Q: The target is a PAS domain-containing protein from Pseudomonadota.

Target sequence: ANSMNHDLLSSESGFAWLRLWAESTSDFSIFALSRPGVVATWNPGGERMQGYRPDEIIGQPLALLYPPESRALGAPEAALHAAAQTGRHVEEGWRIRKDGTPFWANVAMTALRDGNNALIGFGTVISDMSDKKA

Starting binder: MKELSDEDKALLIAVAQLFVLPDTNLSEEQKKKFKENGKKFAEESGMSYEEVKKIAQEFIDEYEKSNQ

Modelled complex:
């Protein structure tokens, strides 16, 4: 039938659907960052992949997810800057789980701006690429 | 984006891009899992996977208008 709920295709219903999906998936780490790069949300995929519970990582800087040597080289700041400059930044590189084990990750980071072009924050997706890297 | 918090907007752009931006360098297994999960969730919501992709693209388009 043509009863594919047109109301579900409205921007409000569709956006609610996307949010619910992000909170239900466990195969991708998906989280929001504030403008300075502080973790604001954390989905089940982040917990499964990276080992942090939401109450451990929300409020923490993005840098926590990078290996110490990468932090020392300014990699987290460079990624945020690149995303802010171009709108969307994609990189591959080592990230580190809560237990200290490294994994090869694909990271997509998208800058979000308001109607005045002011930076609001970032949307981030991390995929574990360890099987591909190996 | 009426009544969406900044956290919600940032989360939604990340999710929307997964559905419409194929150049993430995901493994074939990860791509398959993403598509299967999305299809199942769409079915539970009474939608096809293509309708989900359309919704995601509409969010991206609306965000781009907002950013000029």
């Amino acid at each position: 039938a043509n009863s594919m709920n047109h109301d579900l295709l409205s921007s409000e219903s569709g956006f609610a659907w996307l949010r619910l999906w992000a909170e239900s998936t466990s195969d991708f780490s998906i989280f929001a960052l504030s403008r300075p790069g502080v973790v604001a949300t954390w989905n089940p995929g982040g917990e499964r992949m990276q080992g942090y519970r939401p109450d451990e990582i929300i409020g923490q800087p993005l840098a926590l997810l990078y290996p110490p040597e990468s932090r020392a080289l300014g990699a987290p700041e460079a990624a945020l800057h690149a995303a802010a400059q171009t709108g969307r930044h994609v990189e591959e590189g080592w990230r580190i789980r809560k237990d200290g084990t490294p994994f090869w990750a694909n990271v997509a980071m998208t800058a979000l701006r308001d109607g005045n072009n002011a930076l609001i924050g970032f949307g981030t997706v991390i995929s574990d690429m360890s099987d591909k890297k190996a | 984006m009426k009544e969406l918090s900044d956290e919600d907007k940032a989360l939604l752009i990340a999710v929307a891009q997964l559905f419409v931006l194929p150049d993430t360098n995901l493994s074939e297994e990860q791509k398959k899992k993403f598509k299967e999960n999305g299809k199942k969730f769409a079915e539970e919501s009474g939608m096809s996977y293509e309708e989900v992709k359309k919704i995601a693209q509409e969010f991206i388009d609306e965000y781009e208008k907002s950013n000029q």

A: Every structure and binding effect discussed here is computed, not measured.

Q: The first design makes L26K and V52I in the binder. Leu26 rests on target Phe28, and Val52 on target Trp17. Does it gain or lose affinity?

A: Neither; predicted affinity is about unchanged, so the start remains the reference. Ile52 keeps the Trp17 contact, while Lys26 only grazes the target's Phe28 and Met129. Binder Asn25 loses hydrogen bonds, perhaps offset by a new salt bridge from binder Lys33 to target Asp27.

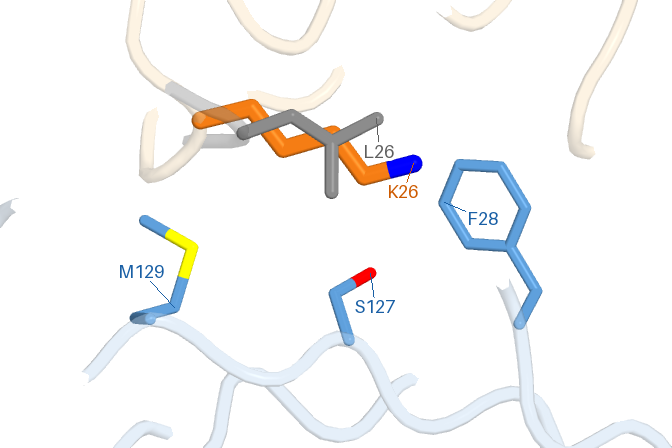
L26K near target Phe28, Ser127 and Met129, with the old side chain gray, the new one orange and target residues blue. These views use one predicted model apiece and draw its polar contacts as dashes; the text goes by what most predictions agree on, which may be fewer bonds.

Q: What is the net effect of E7M with A14F? In the binder's first helix, Glu7 touches target Ala40 and Thr41, and Ala14 touches target Gly123 and Thr124.

A: Essentially none is predicted. Met7 moves to target Ala32, and Phe14 spreads over the target's strands, adding Thr110 and Val125. The pose shifts, possibly to accommodate the ring.

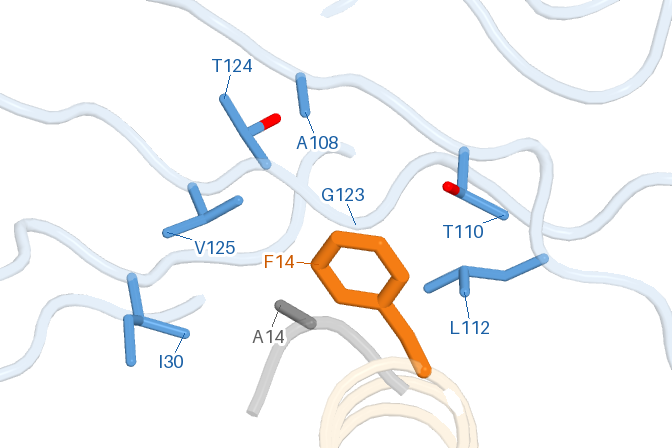
A14F with target Thr110, Gly123, Thr124 and Val125.

Q: Binder Leu11 lies against target Ile30. Is L11I harmful or helpful?

A: Helpful, by the prediction, and it becomes the reference. Ile11 sits on target Ala32 instead, and binder Ala10 moves to target Leu112. The side chain branches closer to the backbone, which may seat the helix better on the strands.

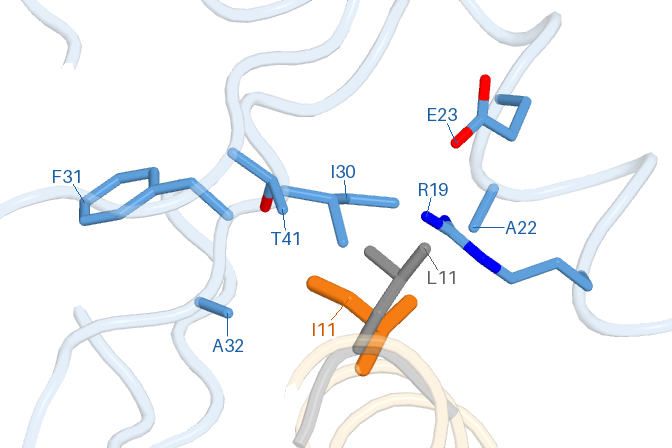
L11I with target Ile30, Ala32 and Thr41.

Q: Binder Asp8 forms a salt bridge with target Arg19, and binder Met47 touches target Trp17. Which way does binding move with D8E and M47K?

A: Neither way, in the model. Glu8 keeps the bridge but approaches the like charge of target Glu23. Lys47 still lies on Trp17, presumably using the hydrocarbon part of its side chain.

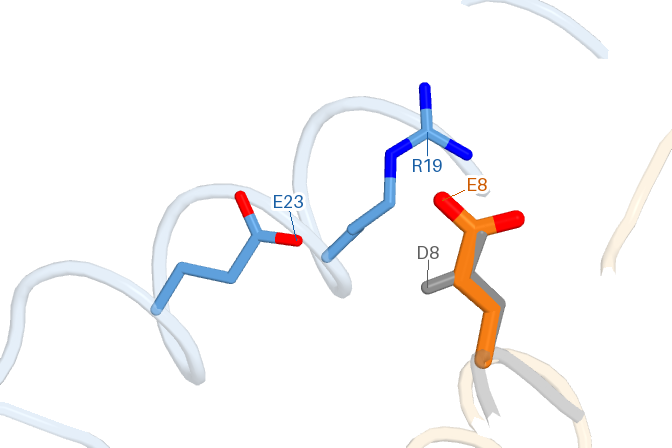
D8E with target Arg19 and Glu23.

Q: Binder Ala14 sits on target Gly123, and Ile55, in the third helix, on target Gly14 and Leu18. Do A14R and I55L gain or lose affinity?

A: They lose a great deal of predicted affinity. Arg14 hydrogen-bonds to target Thr110 but brings positive charge near target Arg88, which loses its bond to binder Gln17. Leu55 retains only Leu18. Repulsion is a plausible cause, though either edit could contribute.

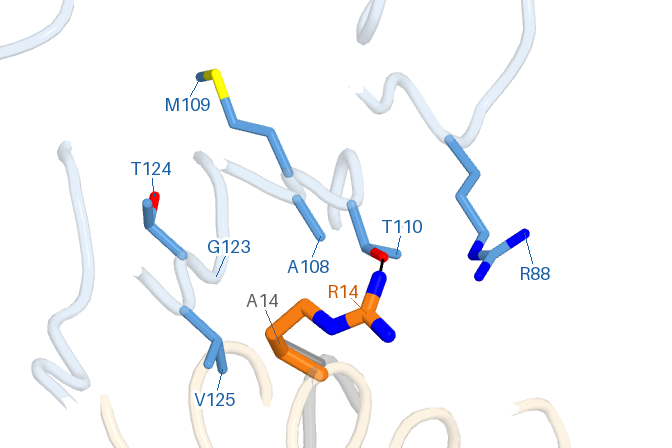
A14R with target Arg88, Thr110 and Gly123.

Q: What is the net effect of I55M alone, changing that same contact with target Gly14 and Leu18?

A: A net loss in computed binding. Met55 keeps Gly14 but trades Leu18 for target Trp17. Isoleucine's compact, branched shape probably fits this spot better.

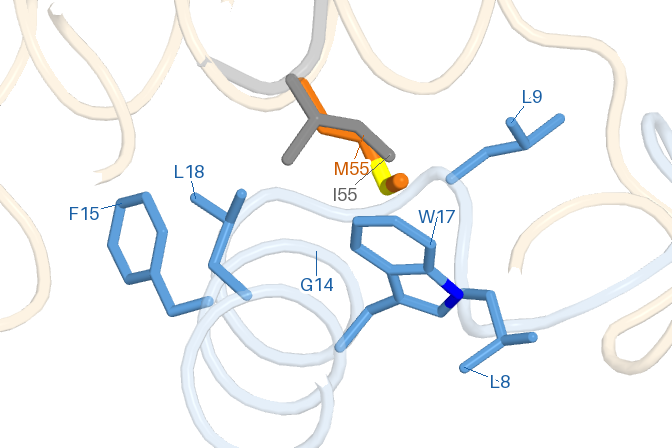
I55M with target Gly14, Trp17 and Leu18.

Q: In the binder's loop after the first helix, Leu21 lies on target Arg88 and Thr24 just brushes it. Are L21Q and T24E harmful or helpful?

A: Helpful, the model suggests, and both enter the reference. Neither new residue holds a steady target contact, so contacts do not explain the gain. A more polar, negative loop may suit the arginine's surroundings.

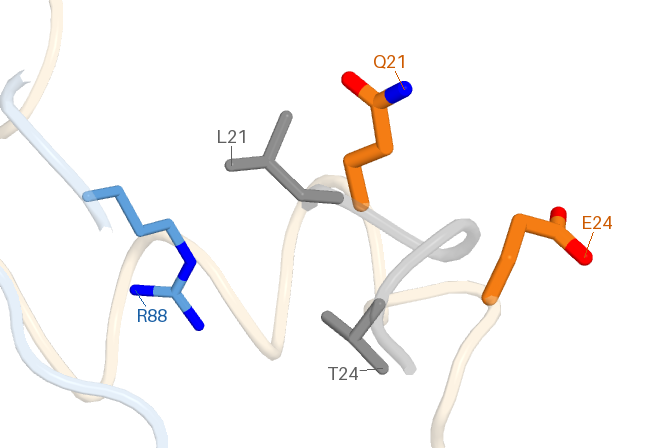
T24E and L21Q with target Arg88.

Q: Binder Gly38, in the second helix, scarcely reaches target Trp21, and binder Glu62 rests on target Phe15. In which direction do G38Y and E62M take binding?

A: Downward: predicted binding deteriorates. Tyr38 reaches target Trp17 and Met62 stays on Phe15, but binder Ala10 leaves target Leu112. A ring replacing glycine may crowd the interface, although the edits are not separated.

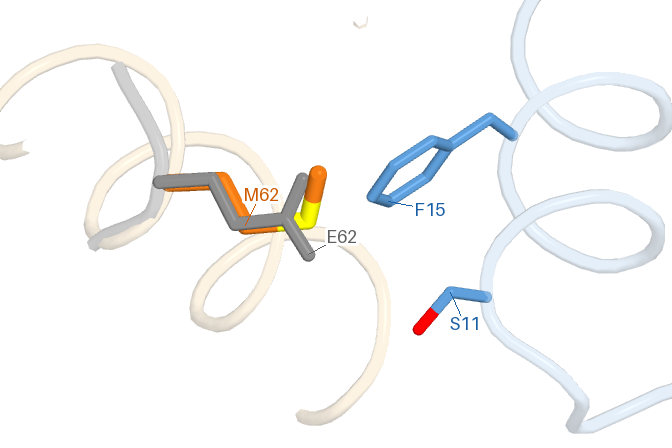
E62M with target Ser11 and Phe15.

Q: Binder Met1 hardly touches target Glu12. Binder Gln30 contacts target Ser127 and Met129 and hydrogen-bonds to the Asp128 backbone. Do M1N and Q30A gain or lose affinity?

A: Neither; expected affinity stays about level. Asn1 remains peripheral, and Ala30 keeps only Met129. The lost bond seems dispensable, or is offset by new ones, such as binder Gln17 to target Arg88.

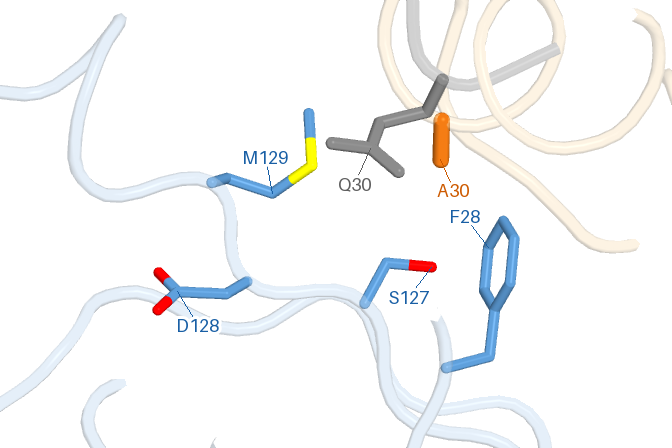
Q30A with target Ser127, Asp128 and Met129.

Q: What is the net effect of A14H with E62A, where the old binder residues touch target Gly123 and Phe15, respectively?

A: A large predicted loss. The model finds no reliable bound arrangement, so new contacts cannot be read. Since phenylalanine was tolerated at 14, histidine's polarity is a likelier problem than size alone, but shortening Glu62 may also matter.

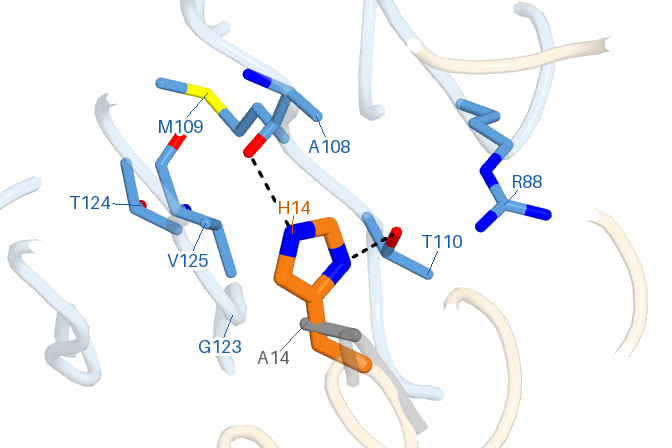
A14H with target Arg88, Thr110 and Gly123.

Q: Binder Asp23 pairs with target Arg88 and touches Val90. Binder Asn37 touches target Trp21 and hydrogen-bonds to target Asp27. Are D23L and N37L harmful or helpful?

A: Very harmful, according to the prediction. Leu23 only skims Arg88, and Leu37 has no lasting target contact. Losing the salt bridge and placing hydrocarbon at polar sites probably costs more than the new bonds from binder Gln17 and Gln21 to Arg88 return.

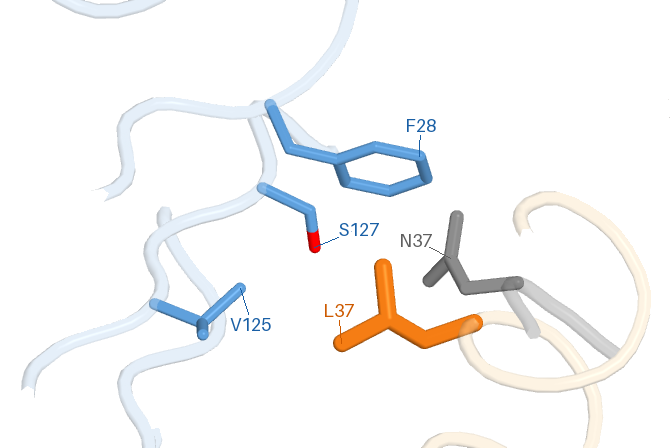
N37L with target Phe28, Val125 and Ser127, the old binder laid onto the new pose.

Q: Binder Gly38 is at the fringe of target Trp21, and Met47 on target Trp17. Which way does binding go with G38F and M47Y?

A: Downward, as modelled. Phe38 touches both tryptophans, and Tyr47 adds target Leu8 and Leu9, with a hydrogen bond to the Leu8 backbone. Yet binder Ile55 leaves target Leu18, and Ala10 again leaves target Leu112. Both designs with a ring at 38 decline, which suggests crowding without isolating it.

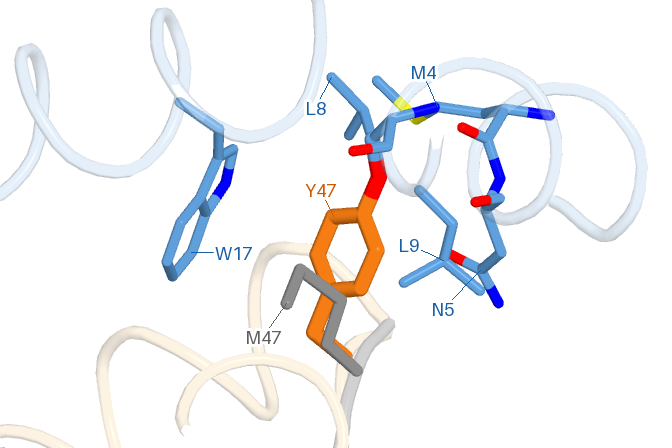
M47Y with target Leu8, Leu9 and Trp17.

Q: Binder Asn25, in the loop, touches target Val90. Does N25M gain or lose affinity when joined by M47L at the contact with target Trp17?

A: The pair gains predicted affinity and becomes the reference. Leu47 stays on Trp17, while Met25 lies across the target's Asn106, Val107, Ala108, Val125 and Ile126. Covering this largely nonpolar strand surface is the likely benefit, though neither edit appears alone.

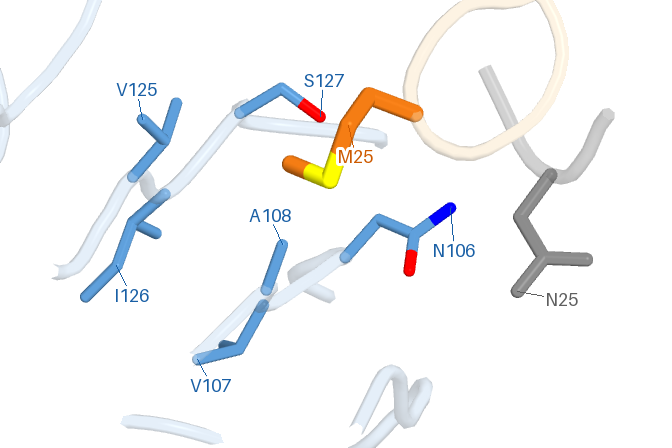
N25M with target Asn106, Ala108 and Val125, the old binder laid onto the new pose.

Q: Binder Lys33 makes a salt bridge with target Asp27. What is the net effect of K33R?

A: No appreciable effect is predicted. Arg33 keeps the bridge, so either positive side chain seems to serve.

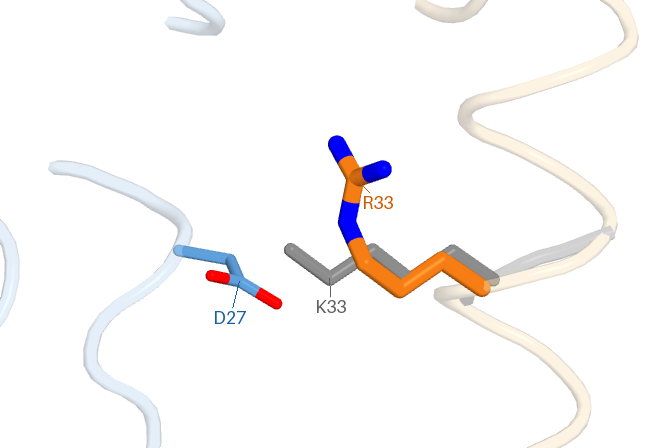
K33R with target Asp27.

Q: Binder Phe19 contacts target Trp17, Leu18 and Trp21, and binder Phe41 contacts target Trp17, Leu20, Trp21 and Ser24. Are F19M and F41Q harmful or helpful?

A: Severely harmful, in the computation. Met19 keeps only Trp17; Gln41 keeps Trp21 and hydrogen-bonds to Ser24. Binder Leu18 also loses target Trp21 and Phe28. Removing both rings probably loosens the hydrophobic cluster around the target's helix.

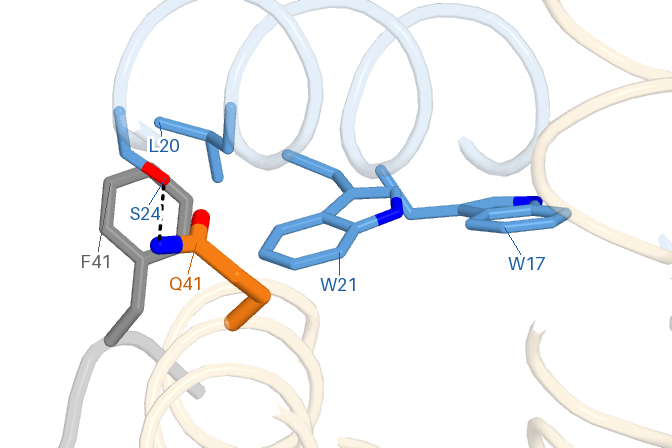
F41Q with target Trp17, Leu20, Trp21 and Ser24.

Q: Binder Asp8 pairs with target Arg19, and binder Phe34 lies on target Trp21 and Phe28. In which direction do D8Y and F34T take binding?

A: Sharply downward, by prediction. Tyr8 touches Arg19 without a salt bridge, and Thr34 is left just grazing Phe28. Either the lost charge pair or the lost aromatic packing could be responsible.

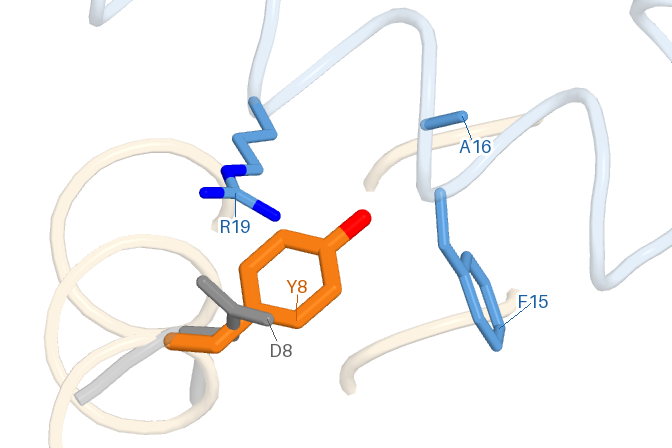
D8Y with target Phe15, Ala16 and Arg19.

Q: Binder Ile13 rests on target Thr110, and binder Asn37 hydrogen-bonds to target Asp27. Do I13L and N37D gain or lose affinity?

A: They gain predicted affinity and join the reference. Leu13 stays on Thr110, while Asp37 gives up the bond and sits near Asp27's like charge, so these contacts do not explain the gain. Leucine's preference for helices might contribute.

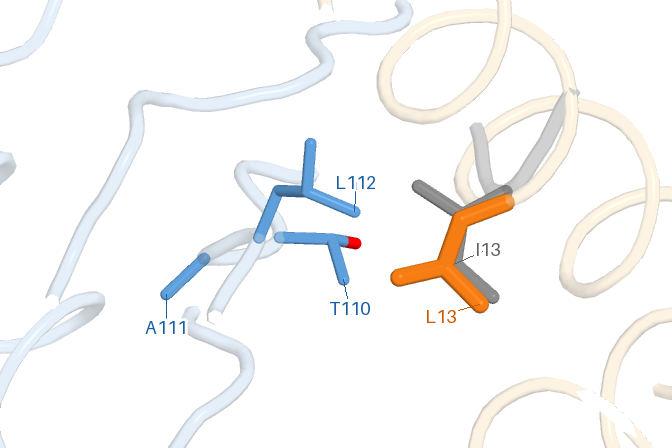
I13L with target Thr110, Ala111 and Leu112.

Q: Binder Ile11 now touches target Arg19, Ala32 and Thr41, and binder Lys35 has no steady target partner. What is the net effect of I11L with K35E?

A: Little or none is predicted, so the reference stands. Leu11 returns to target Ile30, and Glu35 has no regular partner either. Isoleucine's earlier advantage may depend on its surroundings, or K35E may mask it.

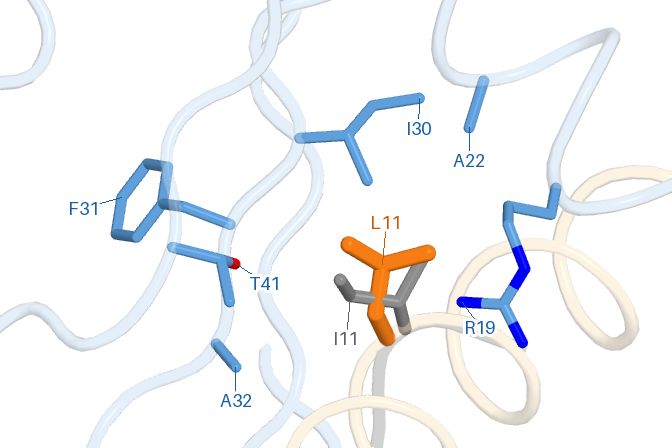
I11L with target Ile30, Ala32 and Thr41.

Q: Which design is best overall?

A: The one carrying L11I, I13L, L21Q, T24E, N25M, N37D and M47L. It is predicted to bind far better than the start, with a confidently modelled interface.

Final binder: MKELSDEDKAILLAVAQLFVQPDEMLSEEQKKKFKEDGKKFAEESGLSYEEVKKIAQEFIDEYEKSNQ

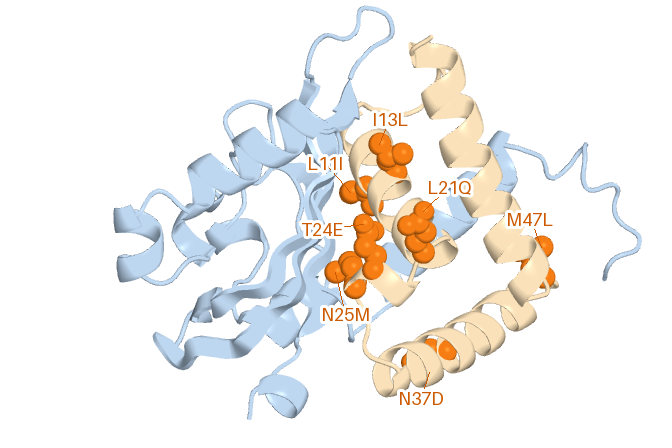
The whole final complex, target pale blue and binder pale orange, with side chains that differ from the start as orange spheres.

Q: What does this target want from a binder?

A: The predictions favor hydrophobic cover for the target's Trp17, Leu18, Trp21 and Phe28. The binder supplies it with phenylalanines at 19, 34 and 41, supported by Val15 and Leu18, and with isoleucine rather than methionine at 55. Against the target's strands, they favor aliphatic binder residues at 11 and 13, a nonpolar one at 14, where alanine suffices, and methionine at 25.

Around that core, they favor acidic binder residues at 8 and 23 for the target's Arg19 and Arg88, and polar ones at 21, 24 and 37. In the final model, binder Glu24 pairs with Arg88. Lysine and arginine serve equally at binder position 33, opposite target Asp27.

The predictions disfavor designs with arginine or histidine at binder position 14, rings at 38, leucines at 23 and 37, or the phenylalanines replaced by nonaromatic residues. Most of these lessons rest on paired edits, so the role of any single position remains an inference.